# Side-chain changes in an antibody Fv modelled against a Lachnospiraceae protein

The starting design is an antibody Fv set against a largely helical face of an AMP-binding enzyme C-terminal domain-containing protein from a Lachnospiraceae bacterium. All structures and binding outcomes here are computed, not measured.

Target sequence: MYMIEHVYSDIERGKKLNKQIRKIYKYKPAINLFLVTFPIADKGILEIYNYNVLLQPYYRQHEEEIIIVGISSKKDEAEELIRSIVEETVRETGGLNVKEYIDSKYSVIKLPPKRKSARKRIRDITDISMKDAQ

Starting design: VH: DVQLVESGGGLVQPGGSLRLSCTVSGISVSVFTVTWVRQAPGKGLEYIGYIDEDGDTDYADSVKGRFTISKDTSKNTVYLQMNSLRAEDTAVYYCARMSFVIQVIRLWGQGTLVTVSS VL: DIQMTQSPSTLSASVGDRVTITCQSSQNLYFDDDVSWYQQKPGKAPKLLIYWAEILQSGVPSRFSGSGSGTEFTLTISSLQPDDFATYYCAGLQSSYRSTFGQGTKLEIK

Numbering is sequential along each chain. Heavy- and light-chain residues carry the prefixes H: and L:, and unprefixed residues belong to the target.

CDR-H3 occupies the centre of the interface, with H:Phe100 against His6, Arg13 and Leu17, and H:Val101 among Met3, Glu5, Ile21 and Ile109. Acidic residues of CDR-H2 pair with Arg13, while the light chain follows the basic helix from Lys15 to Lys26. Each mutant is built from, and compared with, the best design so far, called the template.

## H:p.Gln103Glu/L:p.Ile55Tyr

When these changes enter the template, predicted binding declines sharply. In CDR-H3, H:Gln103 hydrogen-bonds to Asn18 and Arg22, whereas glutamate keeps only the bond to Asn18, despite a charge that might suit arginine. In CDR-L2, tyrosine extends the isoleucine's contact with Pro112 to Lys26 and Arg115, but this does not rescue the pair.

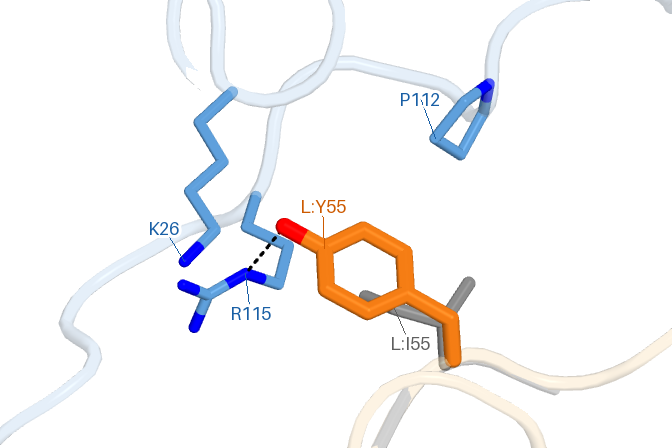
L:p.Ile55Tyr near Lys26, Pro112 and Arg115, with the old binder laid onto the new pose; in close-ups, old side chains are gray, new ones orange and target residues blue. Throughout, dashed lines are the polar contacts of just the one model drawn; the text goes by what most predictions agree on, which may be fewer bonds.

## H:p.Arg106Lys/L:p.Tyr51Lys

Carrying these changes, the binder is predicted to bind worse than the template. H:Arg106 in CDR-H3 pairs with Glu5 and rests against Ile109, while lysine turns to Asp127. The framework lysine grazes Tyr25 where the tyrosine grazed Pro112, and L:Ile55 loses Pro112. Added positive charge may be unwelcome beside the basic helix.

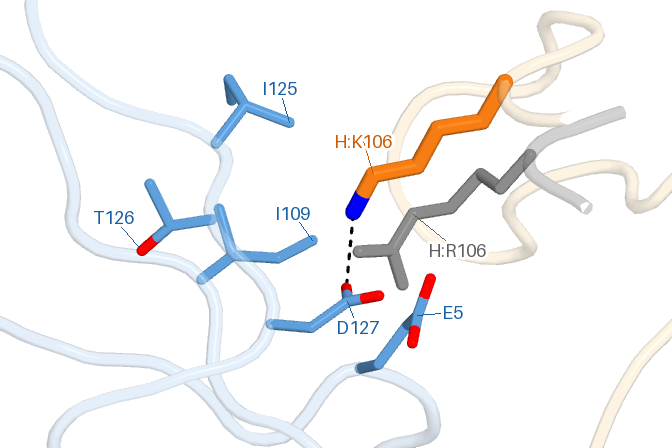
H:p.Arg106Lys with Glu5, Ile109, Ile125, Thr126 and Asp127.

## H:p.Arg106Val/L:p.Ile55Trp

This pair merits attention because it improves predicted binding. Valine gives up the arginine's contacts and makes no lasting ones of its own. Tryptophan spans Tyr25, Lys26 and Pro112, and its broad ring plausibly buries more of this surface than isoleucine can. H:Phe100 also trades Leu17 for Glu5 and Ile21, and H:Val101 reaches Tyr25. Both changes pass into the template, their contributions unseparated.

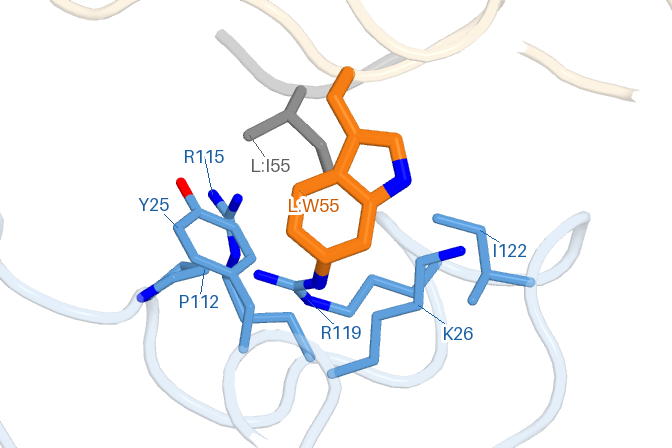
L:p.Ile55Trp with Tyr25, Lys26, Pro112, Arg115, Arg119 and Ile122.

## H:p.Ser30Trp/L:p.Trp55Met

If these changes are applied, binding is expected to go down. The new CDR-H1 tryptophan only brushes Lys105, from a position where serine has no stable contact. Methionine retains Pro112 but releases Tyr25 and Lys26, and L:Tyr51 loses its hydrogen bond to Tyr25. A flexible chain seems a poor substitute for the ring.

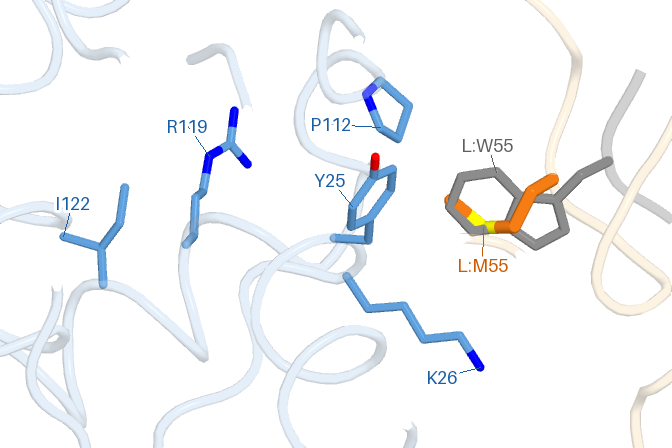
L:p.Trp55Met with Tyr25, Lys26, Pro112, Arg119 and Ile122.

## H:p.Ser99His/H:p.Phe100Trp

The computation gives much weaker binding for these CDR-H3 changes. Histidine exchanges the serine's faint contact with Glu5 for equally faint ones with Ile125 and Ile128. Tryptophan leaves Glu5 and His6 and lies against Asn18, Ile21 and Met130. The pose shifts, pulling H:Val31 off Lys105 and Tyr106 and breaking the H:Arg97 salt bridge to Glu5, which suggests little room for added bulk.

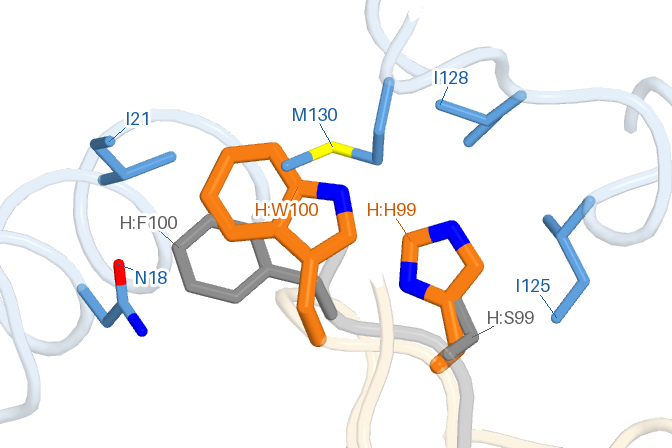
H:p.Ser99His/H:p.Phe100Trp with Asn18, Ile21, Ile125, Ile128 and Met130, the old binder laid onto the new pose.

## H:p.Glu53Tyr/L:p.Phe31Trp

This mutant is modelled as a far looser binder than the template. In CDR-H2, tyrosine still touches His6 and Arg13 but lacks the glutamate's hydrogen bond and salt bridge to them. In CDR-L1, tryptophan covers the same Lys15, Asn18, Lys19 and Arg22 as phenylalanine. Lost polar bonds may contribute, as may L:Trp55 slipping off Tyr25.

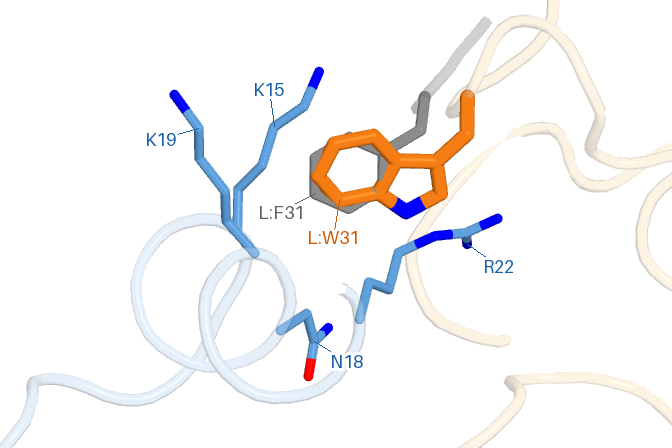
L:p.Phe31Trp with Lys15, Asn18, Lys19 and Arg22.

## L:p.Tyr30Gly/L:p.Ser96Gly

With these glycines introduced, predicted binding falls steeply. L:Tyr30 in CDR-L1 lies against Lys15 and Asn18 and hydrogen-bonds to both, whereas glycine preserves only a backbone bond to Lys15. L:Ser96 in CDR-L3 has merely glancing contact with Gly14 and Asn18 to lose. The missing tyrosine is the likelier cause, although both glycines could loosen their loops.

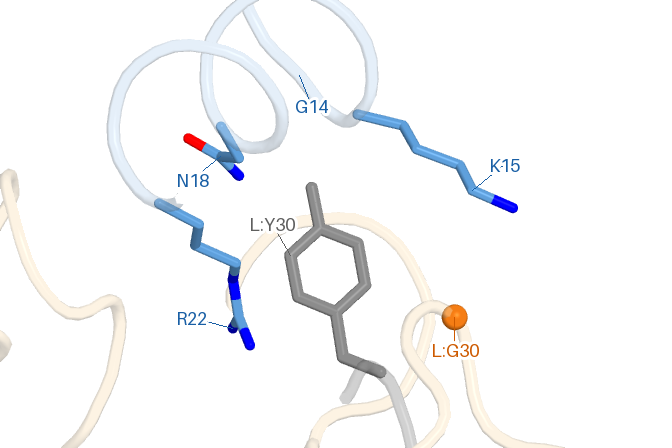
L:p.Tyr30Gly with Gly14, Lys15, Asn18 and Arg22.

## L:p.Tyr30Val/L:p.Asp33Leu

Bearing these CDR-L1 changes, the binder is predicted to bind far worse. The model cannot place it reliably, so its new contacts are unknown. Valine lacks the tyrosine's ring and hydroxyl, and leucine cannot reproduce the aspartate's salt bridges to Arg22 and Lys26.

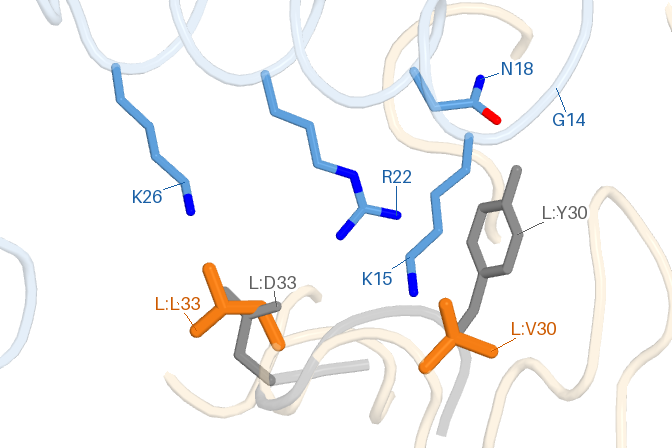
L:p.Tyr30Val/L:p.Asp33Leu laid onto the earlier design's pose, with Gly14, Lys15, Asn18, Arg22 and Lys26.

## H:p.Gln103His/L:p.Glu54Trp

This pair merits attention because it severely impairs predicted binding. Histidine maintains the glutamine's contact with Asn18 but not its bond to Arg22. In CDR-L2, tryptophan replaces a salt bridge to Arg121 with contact against the small Ala118. Both changes remove a polar partner from a target arginine, which may explain the cost.

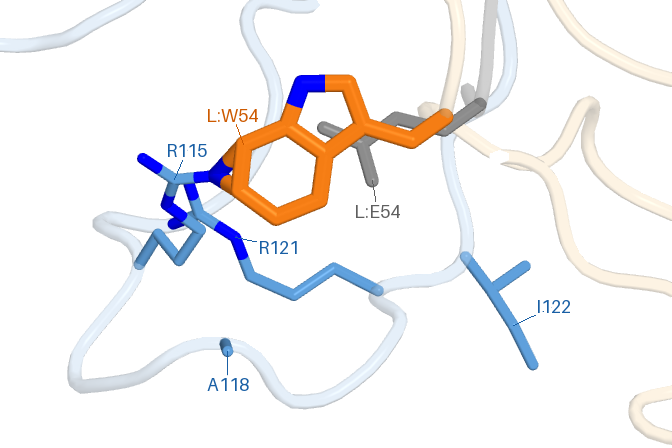
L:p.Glu54Trp with Arg115, Ala118, Arg121 and Ile122.

## H:p.Ile102Asn/H:p.Gln103Glu

If these CDR-H3 changes are made, binding is expected to drop steeply. No trustworthy pose emerges. Asparagine puts a polar group where isoleucine meets the Tyr25 ring, and glutamate lacks the amide with which glutamine engages Asn18 and Arg22. Either could be responsible.

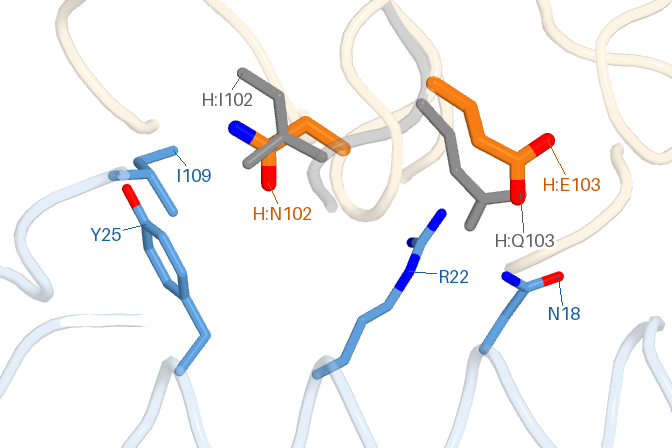
H:p.Ile102Asn/H:p.Gln103Glu laid onto the earlier design's pose, with Asn18, Arg22, Tyr25 and Ile109.

## H:p.Glu53Gln/L:p.Trp55Asp

Weaker binding is computed for this mutant. Glutamine keeps the hydrogen bond to His6 but forfeits the salt bridge to Arg13. Aspartate scarcely reaches Lys26 and abandons Tyr25 and Pro112. As with methionine, the result suggests that this position benefits from a broad surface, and a complementary charge appears insufficient.

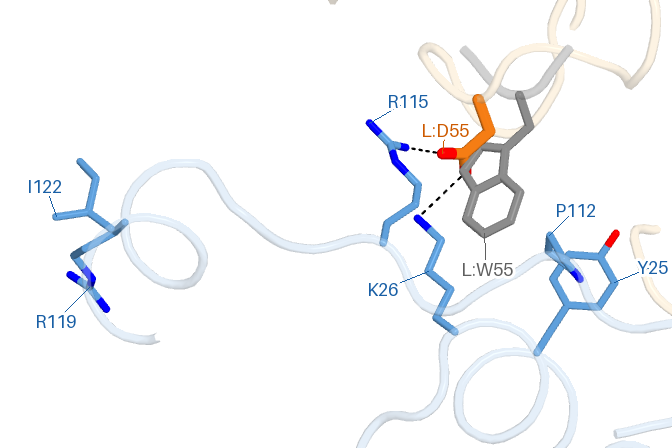
L:p.Trp55Asp with Tyr25, Lys26, Pro112, Arg115, Arg119 and Ile122.

## H:p.Phe100Tyr/H:p.Val101Pro

The resulting mutant is a looser binder than the template in the model. Tyrosine keeps Ile21 and hydrogen-bonds to Asn18, but leaves Glu5 and His6. Proline retains only Tyr25, losing the valine's fit among Met3, Glu5, Ile21 and Ile109. The new bond apparently cannot repay the lost central packing.

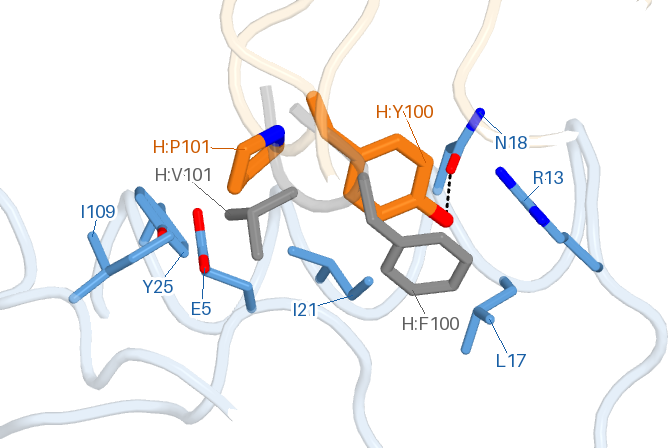
H:p.Phe100Tyr/H:p.Val101Pro with Glu5, Arg13, Leu17, Asn18, Ile21, Tyr25 and Ile109.

## H:p.Phe100Arg/L:p.Asp34Gln

When these changes are introduced, predicted binding declines greatly. Arginine hydrogen-bonds to His6, but it leaves Glu5 and Ile21 and sits near the like-charged Arg13, while H:Glu53 loses His6. In CDR-L1, glutamine reduces the salt bridge with Arg22 to a slight touch. Both changes probably worsen the electrostatic match.

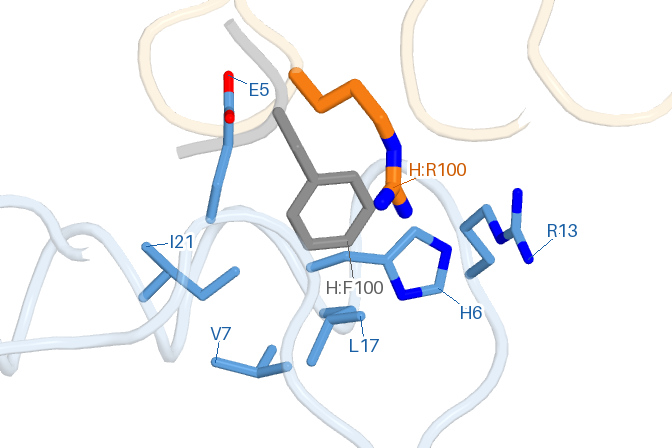
H:p.Phe100Arg with Glu5, His6, Val7, Arg13, Leu17 and Ile21.

## H:p.Asp54Tyr/H:p.Ile102Leu

Carrying these changes, the binder is predicted to bind better than the template. In CDR-H2, tyrosine lies against Arg13 in place of the aspartate's salt bridge. H:Glu53 also loses its bridge to Arg13, but H:Asp56 forms one, so the arginine gains an aromatic neighbour while remaining paired. Leucine meets Tyr25 as isoleucine does, and L:Glu54 gains a bridge to Arg115. Neither change can be credited alone, and both join the template.

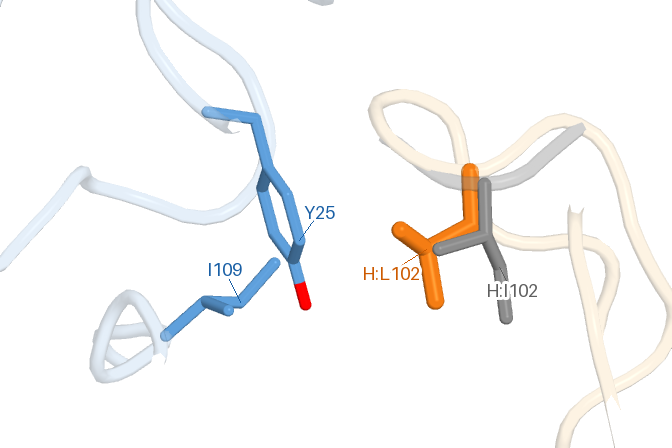
H:p.Ile102Leu with Tyr25 and Ile109.

## L:p.Phe31Leu/L:p.Glu54Ser

This pair is informative because it impairs predicted binding. Leucine keeps the phenylalanine's contacts with Lys15, Lys19 and Arg22 but misses Asn18, to which L:Tyr30 also loses its hydrogen bond. Serine drops the Arg115 salt bridge without replacing it. Reduced coverage and lost charge pairing may both contribute.

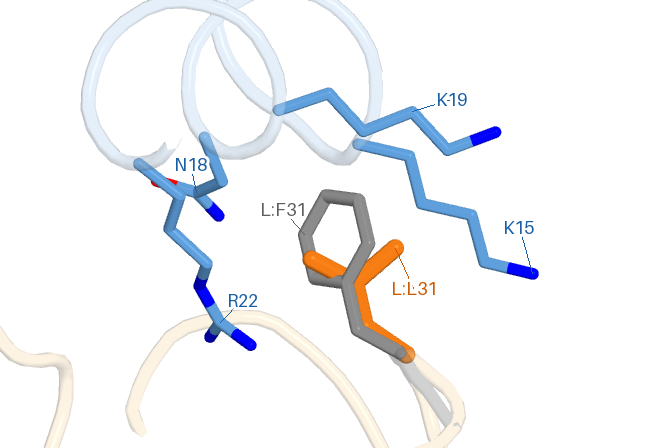
L:p.Phe31Leu with Lys15, Asn18, Lys19 and Arg22, the old binder laid onto the new pose.

## The resulting design

The best design carries H:p.Asp54Tyr/H:p.Ile102Leu/H:p.Arg106Val/L:p.Ile55Trp. It is predicted to bind far better than the starting design, with a confidently modelled interface.

Final design: VH: DVQLVESGGGLVQPGGSLRLSCTVSGISVSVFTVTWVRQAPGKGLEYIGYIDEYGDTDYADSVKGRFTISKDTSKNTVYLQMNSLRAEDTAVYYCARMSFVLQVIVLWGQGTLVTVSS VL: DIQMTQSPSTLSASVGDRVTITCQSSQNLYFDDDVSWYQQKPGKAPKLLIYWAEWLQSGVPSRFSGSGSGTEFTLTISSLQPDDFATYYCAGLQSSYRSTFGQGTKLEIK

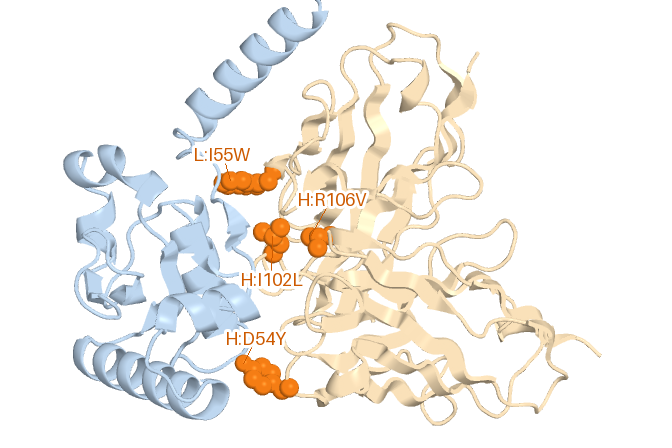
The final complex, with the target pale blue, the binder pale orange and side chains differing from the start as orange spheres.

## What the target asks of a binder

Because every mutant combines changes, individual preferences remain inferences. The predictions favor a hydrophobic centre, with H:Phe100 against His6 and Ile21, H:Val101 in the patch around Met3, Ile21 and Ile109, and aliphatic H:Leu102 against Tyr25. They favor aromatic coverage of the helix by L:Tyr30 and L:Phe31, and the broad ring of L:Trp55 across Tyr25, Lys26 and Pro112.

Around this centre, the predictions favor acidic partners for basic residues: L:Asp33 and L:Asp34 at Arg22, L:Glu54 at Arg115, and H:Asp52 and H:Asp56 at Arg13, alongside H:Tyr54. H:Glu53 remains the preferred partner for His6, and H:Gln103 for Asn18. H:Arg97 pairs with Glu5, whereas the bridge from H:Arg106 appears dispensable.

The predictions argue against added bulk or proline at the centre of CDR-H3, positive charge near Arg13, smaller replacements for the light-chain aromatics, and removing an acid when no neighbour takes over its salt bridge.